# Design review: a minibinder for a haloacid dehalogenase

The target is a haloacid dehalogenase from Verrucomicrobiota.

Target sequence: MSTAPTPTPTAVIFDLGKVLLEFDYGIVARRLAAHSGRDAEQIRGLLDQSPLLFRFESGGMTNDEFFREVAALTGYTGAFAEFADIFGDIFAPIAPMIDLHAQLRARGVPTFIFSNTNDLAVRHIRANFPFFAGFTDYIYSHVVGAMKPAARIYEVVEERTGRAGAALLYIDDRKENVDAGHARGWQVVHHTTPELTIAAVRAAGLL

Starting binder sequence: MKKISKFQKKLYKYFAKHSKEFMESMTKEELKENADYQEELLKEQAKALGVDEEYILKMYRMLLYRLLN

This is the structural model for those sequences.
Amino acid sequence: MSTAPTPTPTAVIFDLGKVLLEFDYGIVARRLAAHSGRDAEQIRGLLDQSPLLFRFESGGMTNDEFFREVAALTGYTGAFAEFADIFGDIFAPIAPMIDLHAQLRARGVPTFIFSNTNDLAVRHIRANFPFFAGFTDYIYSHVVGAMKPAARIYEVVEERTGRAGAALLYIDDRKENVDAGHARGWQVVHHTTPELTIAAVRAAGLL
Amino acid sequence: MKKISKFQKKLYKYFAKHSKEFMESMTKEELKENADYQEELLKEQAKALGVDEEYILKMYRMLLYRLLN
Repeated sequence: MSTAPTPTPTAVIFDLGKVLLEFDYGIVARRLAAHSGRDAEQIRGLLDQSPLLFRFESGGMTNDEFFREVAALTGYTGAFAEFADIFGDIFAPIAPMIDLHAQLRARGVPTFIFSNTNDLAVRHIRANFPFFAGFTDYIYSHVVGAMKPAARIYEVVEERTGRAGAALLYIDDRKENVDAGHARGWQVVHHTTPELTIAAVRAAGLL
Repeated sequence: MKKISKFQKKLYKYFAKHSKEFMESMTKEELKENADYQEELLKEQAKALGVDEEYILKMYRMLLYRLLN
């Protein structure tokens, strides 16, 4: 009476937001409110997990189209370059998770970014967070044209990593995204705290 | 009796426009896979913006029906 041991994963897939980087759309909302006279909380509601953001993050809008739509909704009168700086400057590092990635990289474990994101965020992150250059490859929703938890973007991850099923360890803070990976046979961590995730990665045999 | 501010009318147009464009970018399979998740997000968005949840969900469901059929 035994079960087959869970295989050691051969690659780790990281969500970006709330896993490696904290972010706060309140930051951009307050800065846009200062240029428009609108209530910051209402501006946040237009941007944070909104239909507009989802169009942008699924590749349905260019940076310029997104800028023009936000400006029209908020009354923002500044130039695109100023908007891009404001919109992208909402992230802060989650030091213990960045340290975890560095340890995996030092052990030769392939690591991948798998993120619902947009080009303005990626531009800012690439320019300001050196750890971000240290991944084997990057799967972004706005490039693929599909968002988590849609099956298509998980298929792209399998294609880009050359791996499937239990070979993948996927770390994401959103249960629906984790569940979609689990349904594909991926090993998963529903990220809540760095301590618990680090323990799970160690228990999987990767540290 | 309902009183709709100028900004609330703008918000309803915003929901209709961007939900339609986002949903039109998806395959029928993706629409089916994401339907429950999208409804949960729209409920949270409606609460945050102070807009009528039932109206927004009805709009979403009508769009979903048209795109699936």

Every structure and outcome here comes from computational prediction, not from an assay.

## The binder's second helix, near target Ser50 and Phe54

The first candidate, p.Gln45Asn, shortens a binder amide that rests against Ser50 in a target loop. The result is a large predicted gain, and it becomes the current lead. Asn45 still meets Ser50, while binder Lys10 moves away from the like charge of target Arg38 and binder Lys17 approaches target Arg55. The shorter polar side chain probably fits this loop more comfortably.

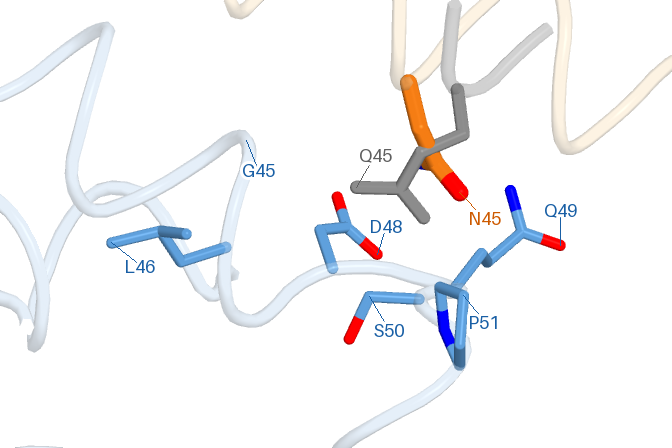
The p.Gln45Asn swap beside target Gln49, Ser50 and Pro51, with the old side chain gray, the new one orange and target residues blue. The close-ups each come from a single predicted structure, whose polar contacts are dashed; a bond that most other predictions lack is treated as absent in the text.

With p.Gln38Glu, a charge replaces a binder amide that only grazes target Phe54. This is predicted to be very harmful and is dropped. No reliable binding pose emerges, so the cause is uncertain, though an acid may be costly to shield from water beside an aromatic ring.

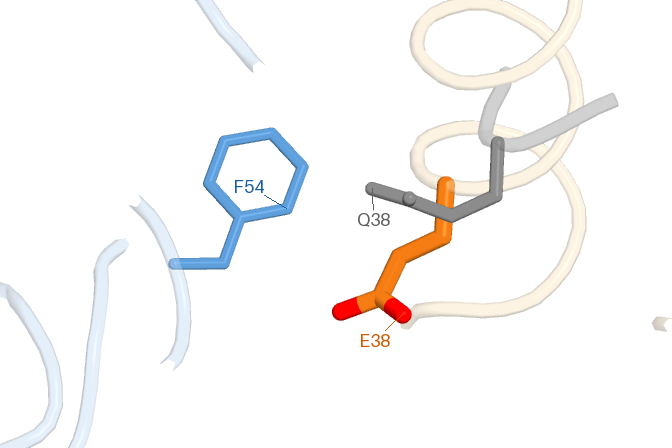
The p.Gln38Glu swap beside target Phe54.

## The first helix, near target Pro51 and Met147

The swap p.Phe15Tyr adds a hydroxyl to a binder ring lying against target Pro51. It is predicted to weaken binding sharply, so Phe15 stays. The complex cannot be modelled with confidence; perhaps this nonpolar contact offers the hydroxyl neither room nor a partner.

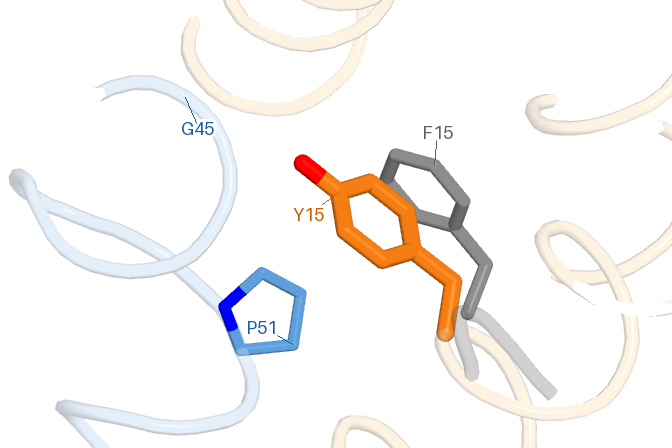
The p.Phe15Tyr swap, laid onto the earlier design's pose, with target Gly45 and Pro51.

Further along, p.Phe22Pro replaces the binder ring that touches target Phe54, Ser58 and Met147. A large predicted loss rules it out. The binder has no dependable placement, plausibly because proline both removes a broad hydrophobic surface and disrupts the helix's backbone hydrogen bonding.

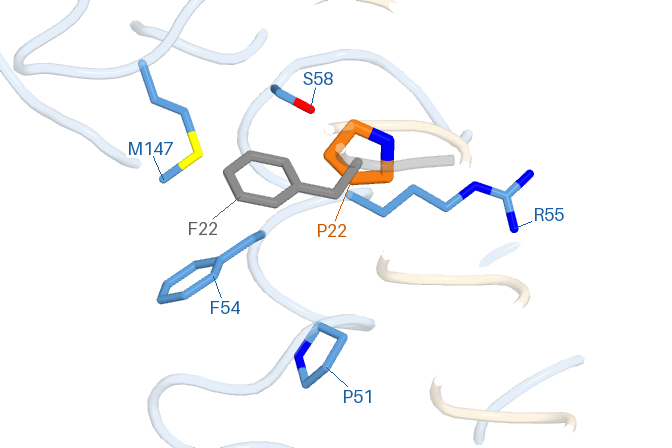
The p.Phe22Pro swap, laid onto the earlier design's pose, with target Phe54, Ser58 and Met147.

## The second helix, along target Gln42 to Pro51

The candidate p.Asn45Leu puts a hydrocarbon of similar size where the binder's amide meets target Ser50. The predicted loss is large, and Asn45 is retained. There is no trustworthy pose to inspect, but the preference for asparagine over both glutamine and leucine suggests that the site needs a side chain both short and polar.

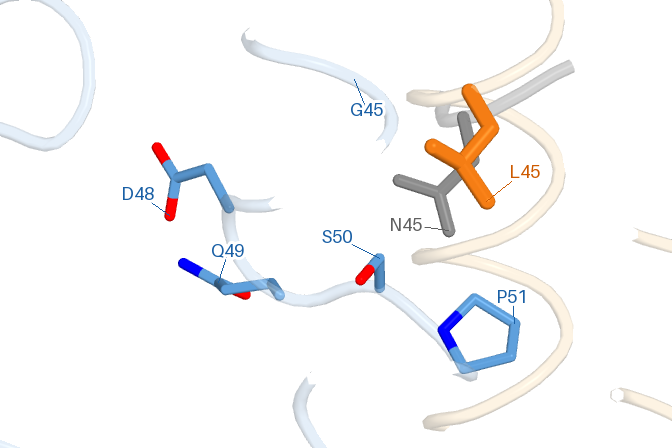
The p.Asn45Leu swap with target Gly45, Asp48 and Ser50.

Binder Leu42 leans on target Pro51, and p.Leu42Ser makes it small and polar. The swap is predicted to be harmful and is not kept. Ser42 makes no lasting contact with the target, although binder Asn45 gains a hydrogen bond to the backbone of target Gln49. That bond apparently cannot repay the lost nonpolar cover on the proline.

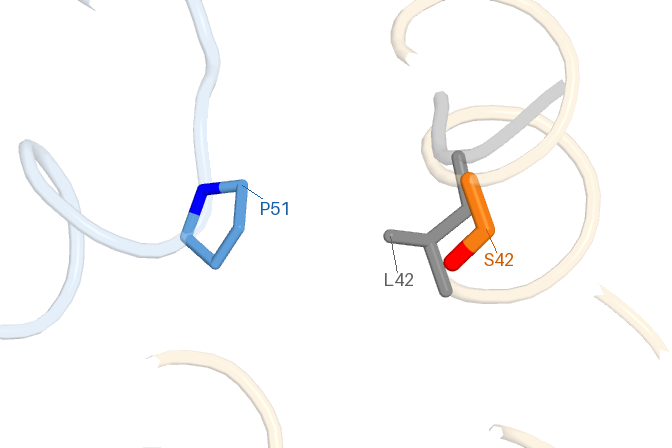
The p.Leu42Ser swap beside target Pro51.

In p.Leu49Tyr, a ring replaces the binder leucine that sits against target Gln42, Gly45 and Leu46. Binding is predicted to weaken greatly, leaving the current lead unchanged. No convincing pose results. Helices can approach closely at a glycine, so tyrosine may simply be too bulky here.

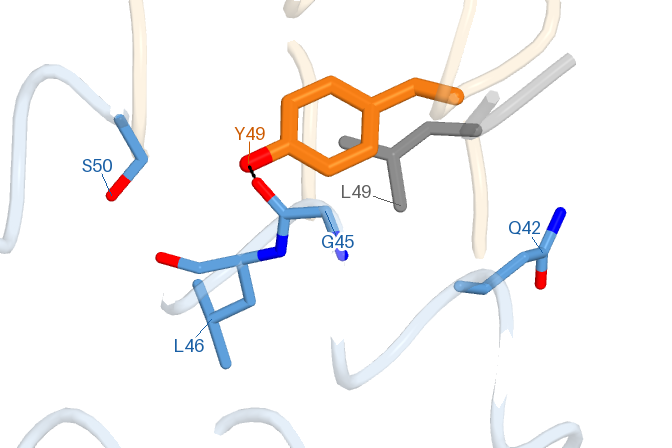
The p.Leu49Tyr swap with target Gln42, Gly45 and Leu46.

## The charged pair of target Arg55 and Glu69

The swap p.Lys17Glu reverses a charge on the binder's first helix, where lysine forms a salt bridge with target Glu69 but also lies near the positive target Arg55. It is predicted to be strongly harmful, and Lys17 remains. The binder's placement becomes uncertain. Pairing with Glu69 likely matters more than relieving repulsion from Arg55.

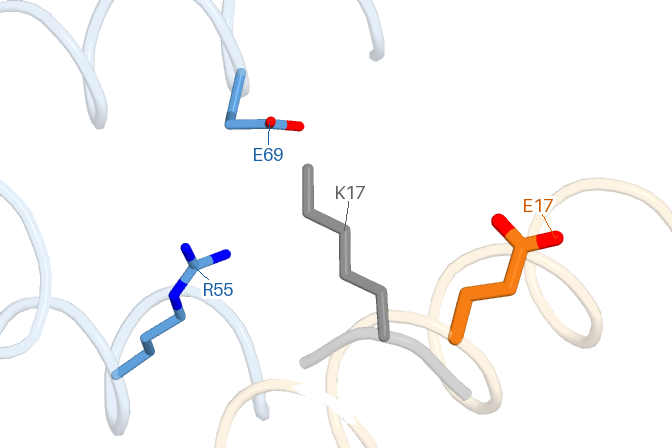
The p.Lys17Glu swap with target Arg55 and Glu69.

## The second helix, facing target Arg174, Arg44, Ala150 and Glu41

Binder Leu41 contacts target Gln49 and Phe54, and p.Leu41Tyr gives it a longer, aromatic side chain. This candidate is predicted to strengthen binding and becomes the current lead. Tyr41 keeps both contacts and adds a hydrogen bond to target Arg174. Elsewhere, binder Glu33 hydrogen-bonds to the backbone of target Ala151, and binder Ala48 settles against target Glu41. The likely advantage is a ring that preserves the packing while carrying a hydroxyl to a polar partner.

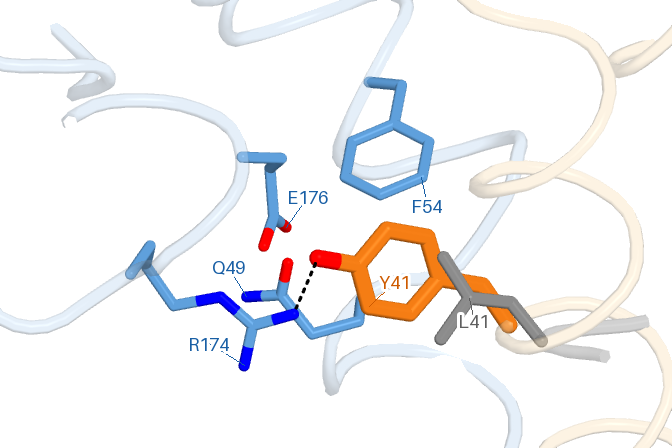
The p.Leu41Tyr swap with target Gln49, Phe54, Arg174 and Glu176.

Two swaps arrive together, p.Glu44Asp on the binder's second helix and p.Met62Lys on its third, at positions with no consistent target contact. The pair is predicted to be helpful, and both join the current lead. Asp44 forms a salt bridge with target Arg44, Lys62 still has no steady partner on the target, and binder Phe22 loses touch with target Ser58. The salt bridge is a plausible explanation, but neither swap is tested alone, so neither can take the credit.

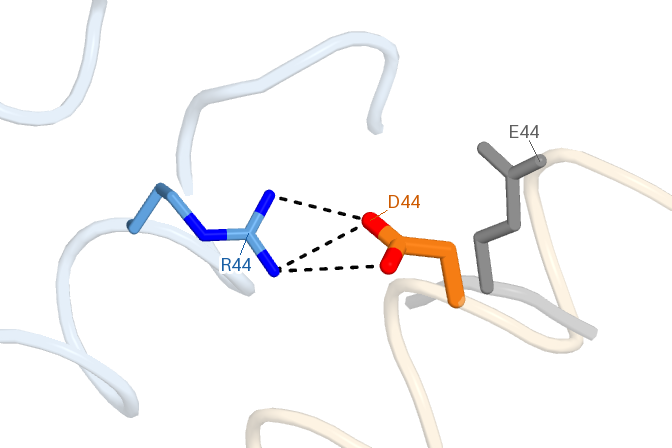
The p.Glu44Asp swap beside target Arg44.

With p.Glu30Asp, the binder acid resting on target Ala150 is shortened by one carbon. The swap is predicted to be harmless but brings no clear gain, so Glu30 stays. Asp30 keeps the Ala150 contact, and binder Phe22 touches target Ser58 again. This site seems to accept either length of acid.

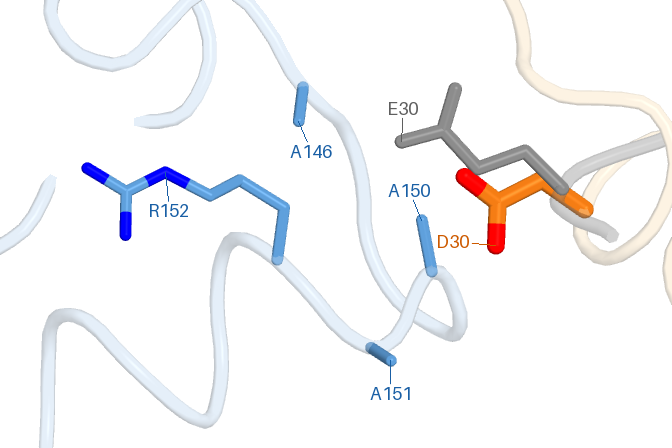
The p.Glu30Asp swap with target Ala150, Ala151 and Arg152.

The candidate p.Ala48Ser adds a hydroxyl to the small binder side chain touching target Glu41. It gives a predicted loss and is set aside. Ser48 keeps that contact and hydrogen-bonds to target Glu41 and Arg44, while binder Lys17 moves away from target Arg55. However, binder Asp44 loses its salt bridge, and binder Asn45 loses a hydrogen bond to the backbone of target Gly45. The new bonds appear to displace more valuable ones.

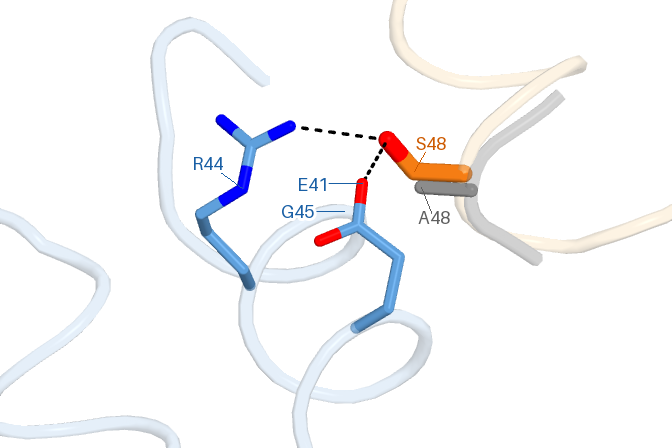
The p.Ala48Ser swap with target Glu41, Arg44 and Gly45.

## The target surface around Leu52, Phe54 and Ser58

On the binder's first helix, p.Tyr14Met replaces a ring that nestles among target Leu46, Leu52 and Leu73 and hydrogen-bonds to target Ser50 and the Leu46 backbone. It is predicted to weaken binding, and the current lead keeps Tyr14. Met14 retains only the Leu73 contact, although binder His18 now reaches target Met61 and binder Phe22 regains target Ser58. A flexible chain probably cannot replace tyrosine's combination of broad packing and polar anchoring.

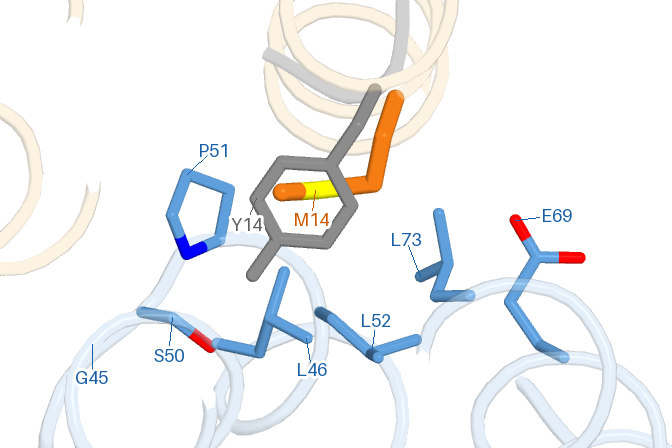
The p.Tyr14Met swap with target Leu46, Ser50, Leu52 and Leu73.

On the same helix, p.Ser25Lys puts a long, positive side chain where the binder just brushes target Ser58. The outcome is a large predicted loss, and the swap is discarded. No credible pose is obtained, and the faint original contact does not explain so large an effect.

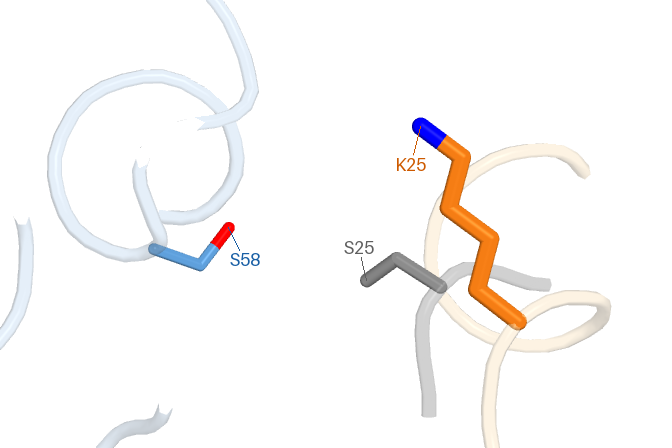
The p.Ser25Lys swap beside target Ser58.

The swap p.Gln38Met removes the amide from a residue on the binder's second helix that, in the current lead, lies against target Phe54. It is predicted to be harmful, so Gln38 stays. Met38 touches the same ring, and the contacts give no clear cause. Since glutamate also fares poorly, a neutral polar group may suit this position.

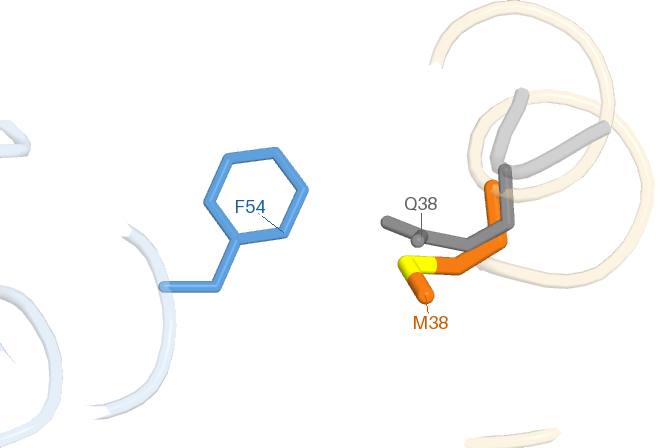
The p.Gln38Met swap beside target Phe54.

## The whole interface

The best design overall carries p.Leu41Tyr, p.Glu44Asp, p.Gln45Asn and p.Met62Lys. It shows a large predicted gain over the start, with a confidently modelled interface.

Final binder sequence: MKKISKFQKKLYKYFAKHSKEFMESMTKEELKENADYQEEYLKDNAKALGVDEEYILKMYRKLLYRLLN

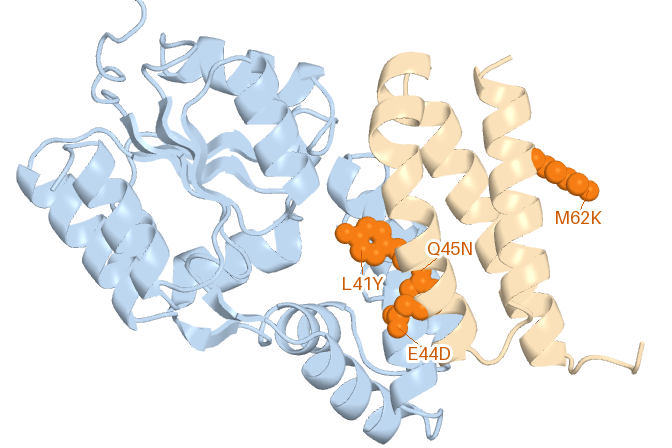
The final complex, with the target pale blue, the binder pale orange and side chains that differ from the start as orange spheres.

The predictions favor a binder that presents two helices to this target. On the first, they favor Tyr14 among the target's leucines, with its hydroxyl anchored, and phenylalanines at 15 and 22 against target Pro51, Phe54 and Met147. Position 17 is best left positive to pair with target Glu69. Binder His18 hydrogen-bonds to target Arg55 and Glu69, though no swap tests it.

On the second helix, they favor neutral Gln38, Tyr41 reaching target Arg174, leucines at 42 and 49, and a small nonpolar Ala48. Position 45 suits a short amide, which in the final model hydrogen-bonds to the backbone of target Gly45 and Asp48. Binder Asp44 pairs with target Arg44, but is supported only in combination with Lys62, while position 30 accepts either acid.

The predictions argue against proline at binder position 22, tyrosine at 15 or 49, acids at 17 or 38, lysine at 25, methionine at 14 or 38, leucine at 45 and serine at 42 or 48. Here they favor a new hydrogen bond when the surrounding packing and polar contacts survive its arrival.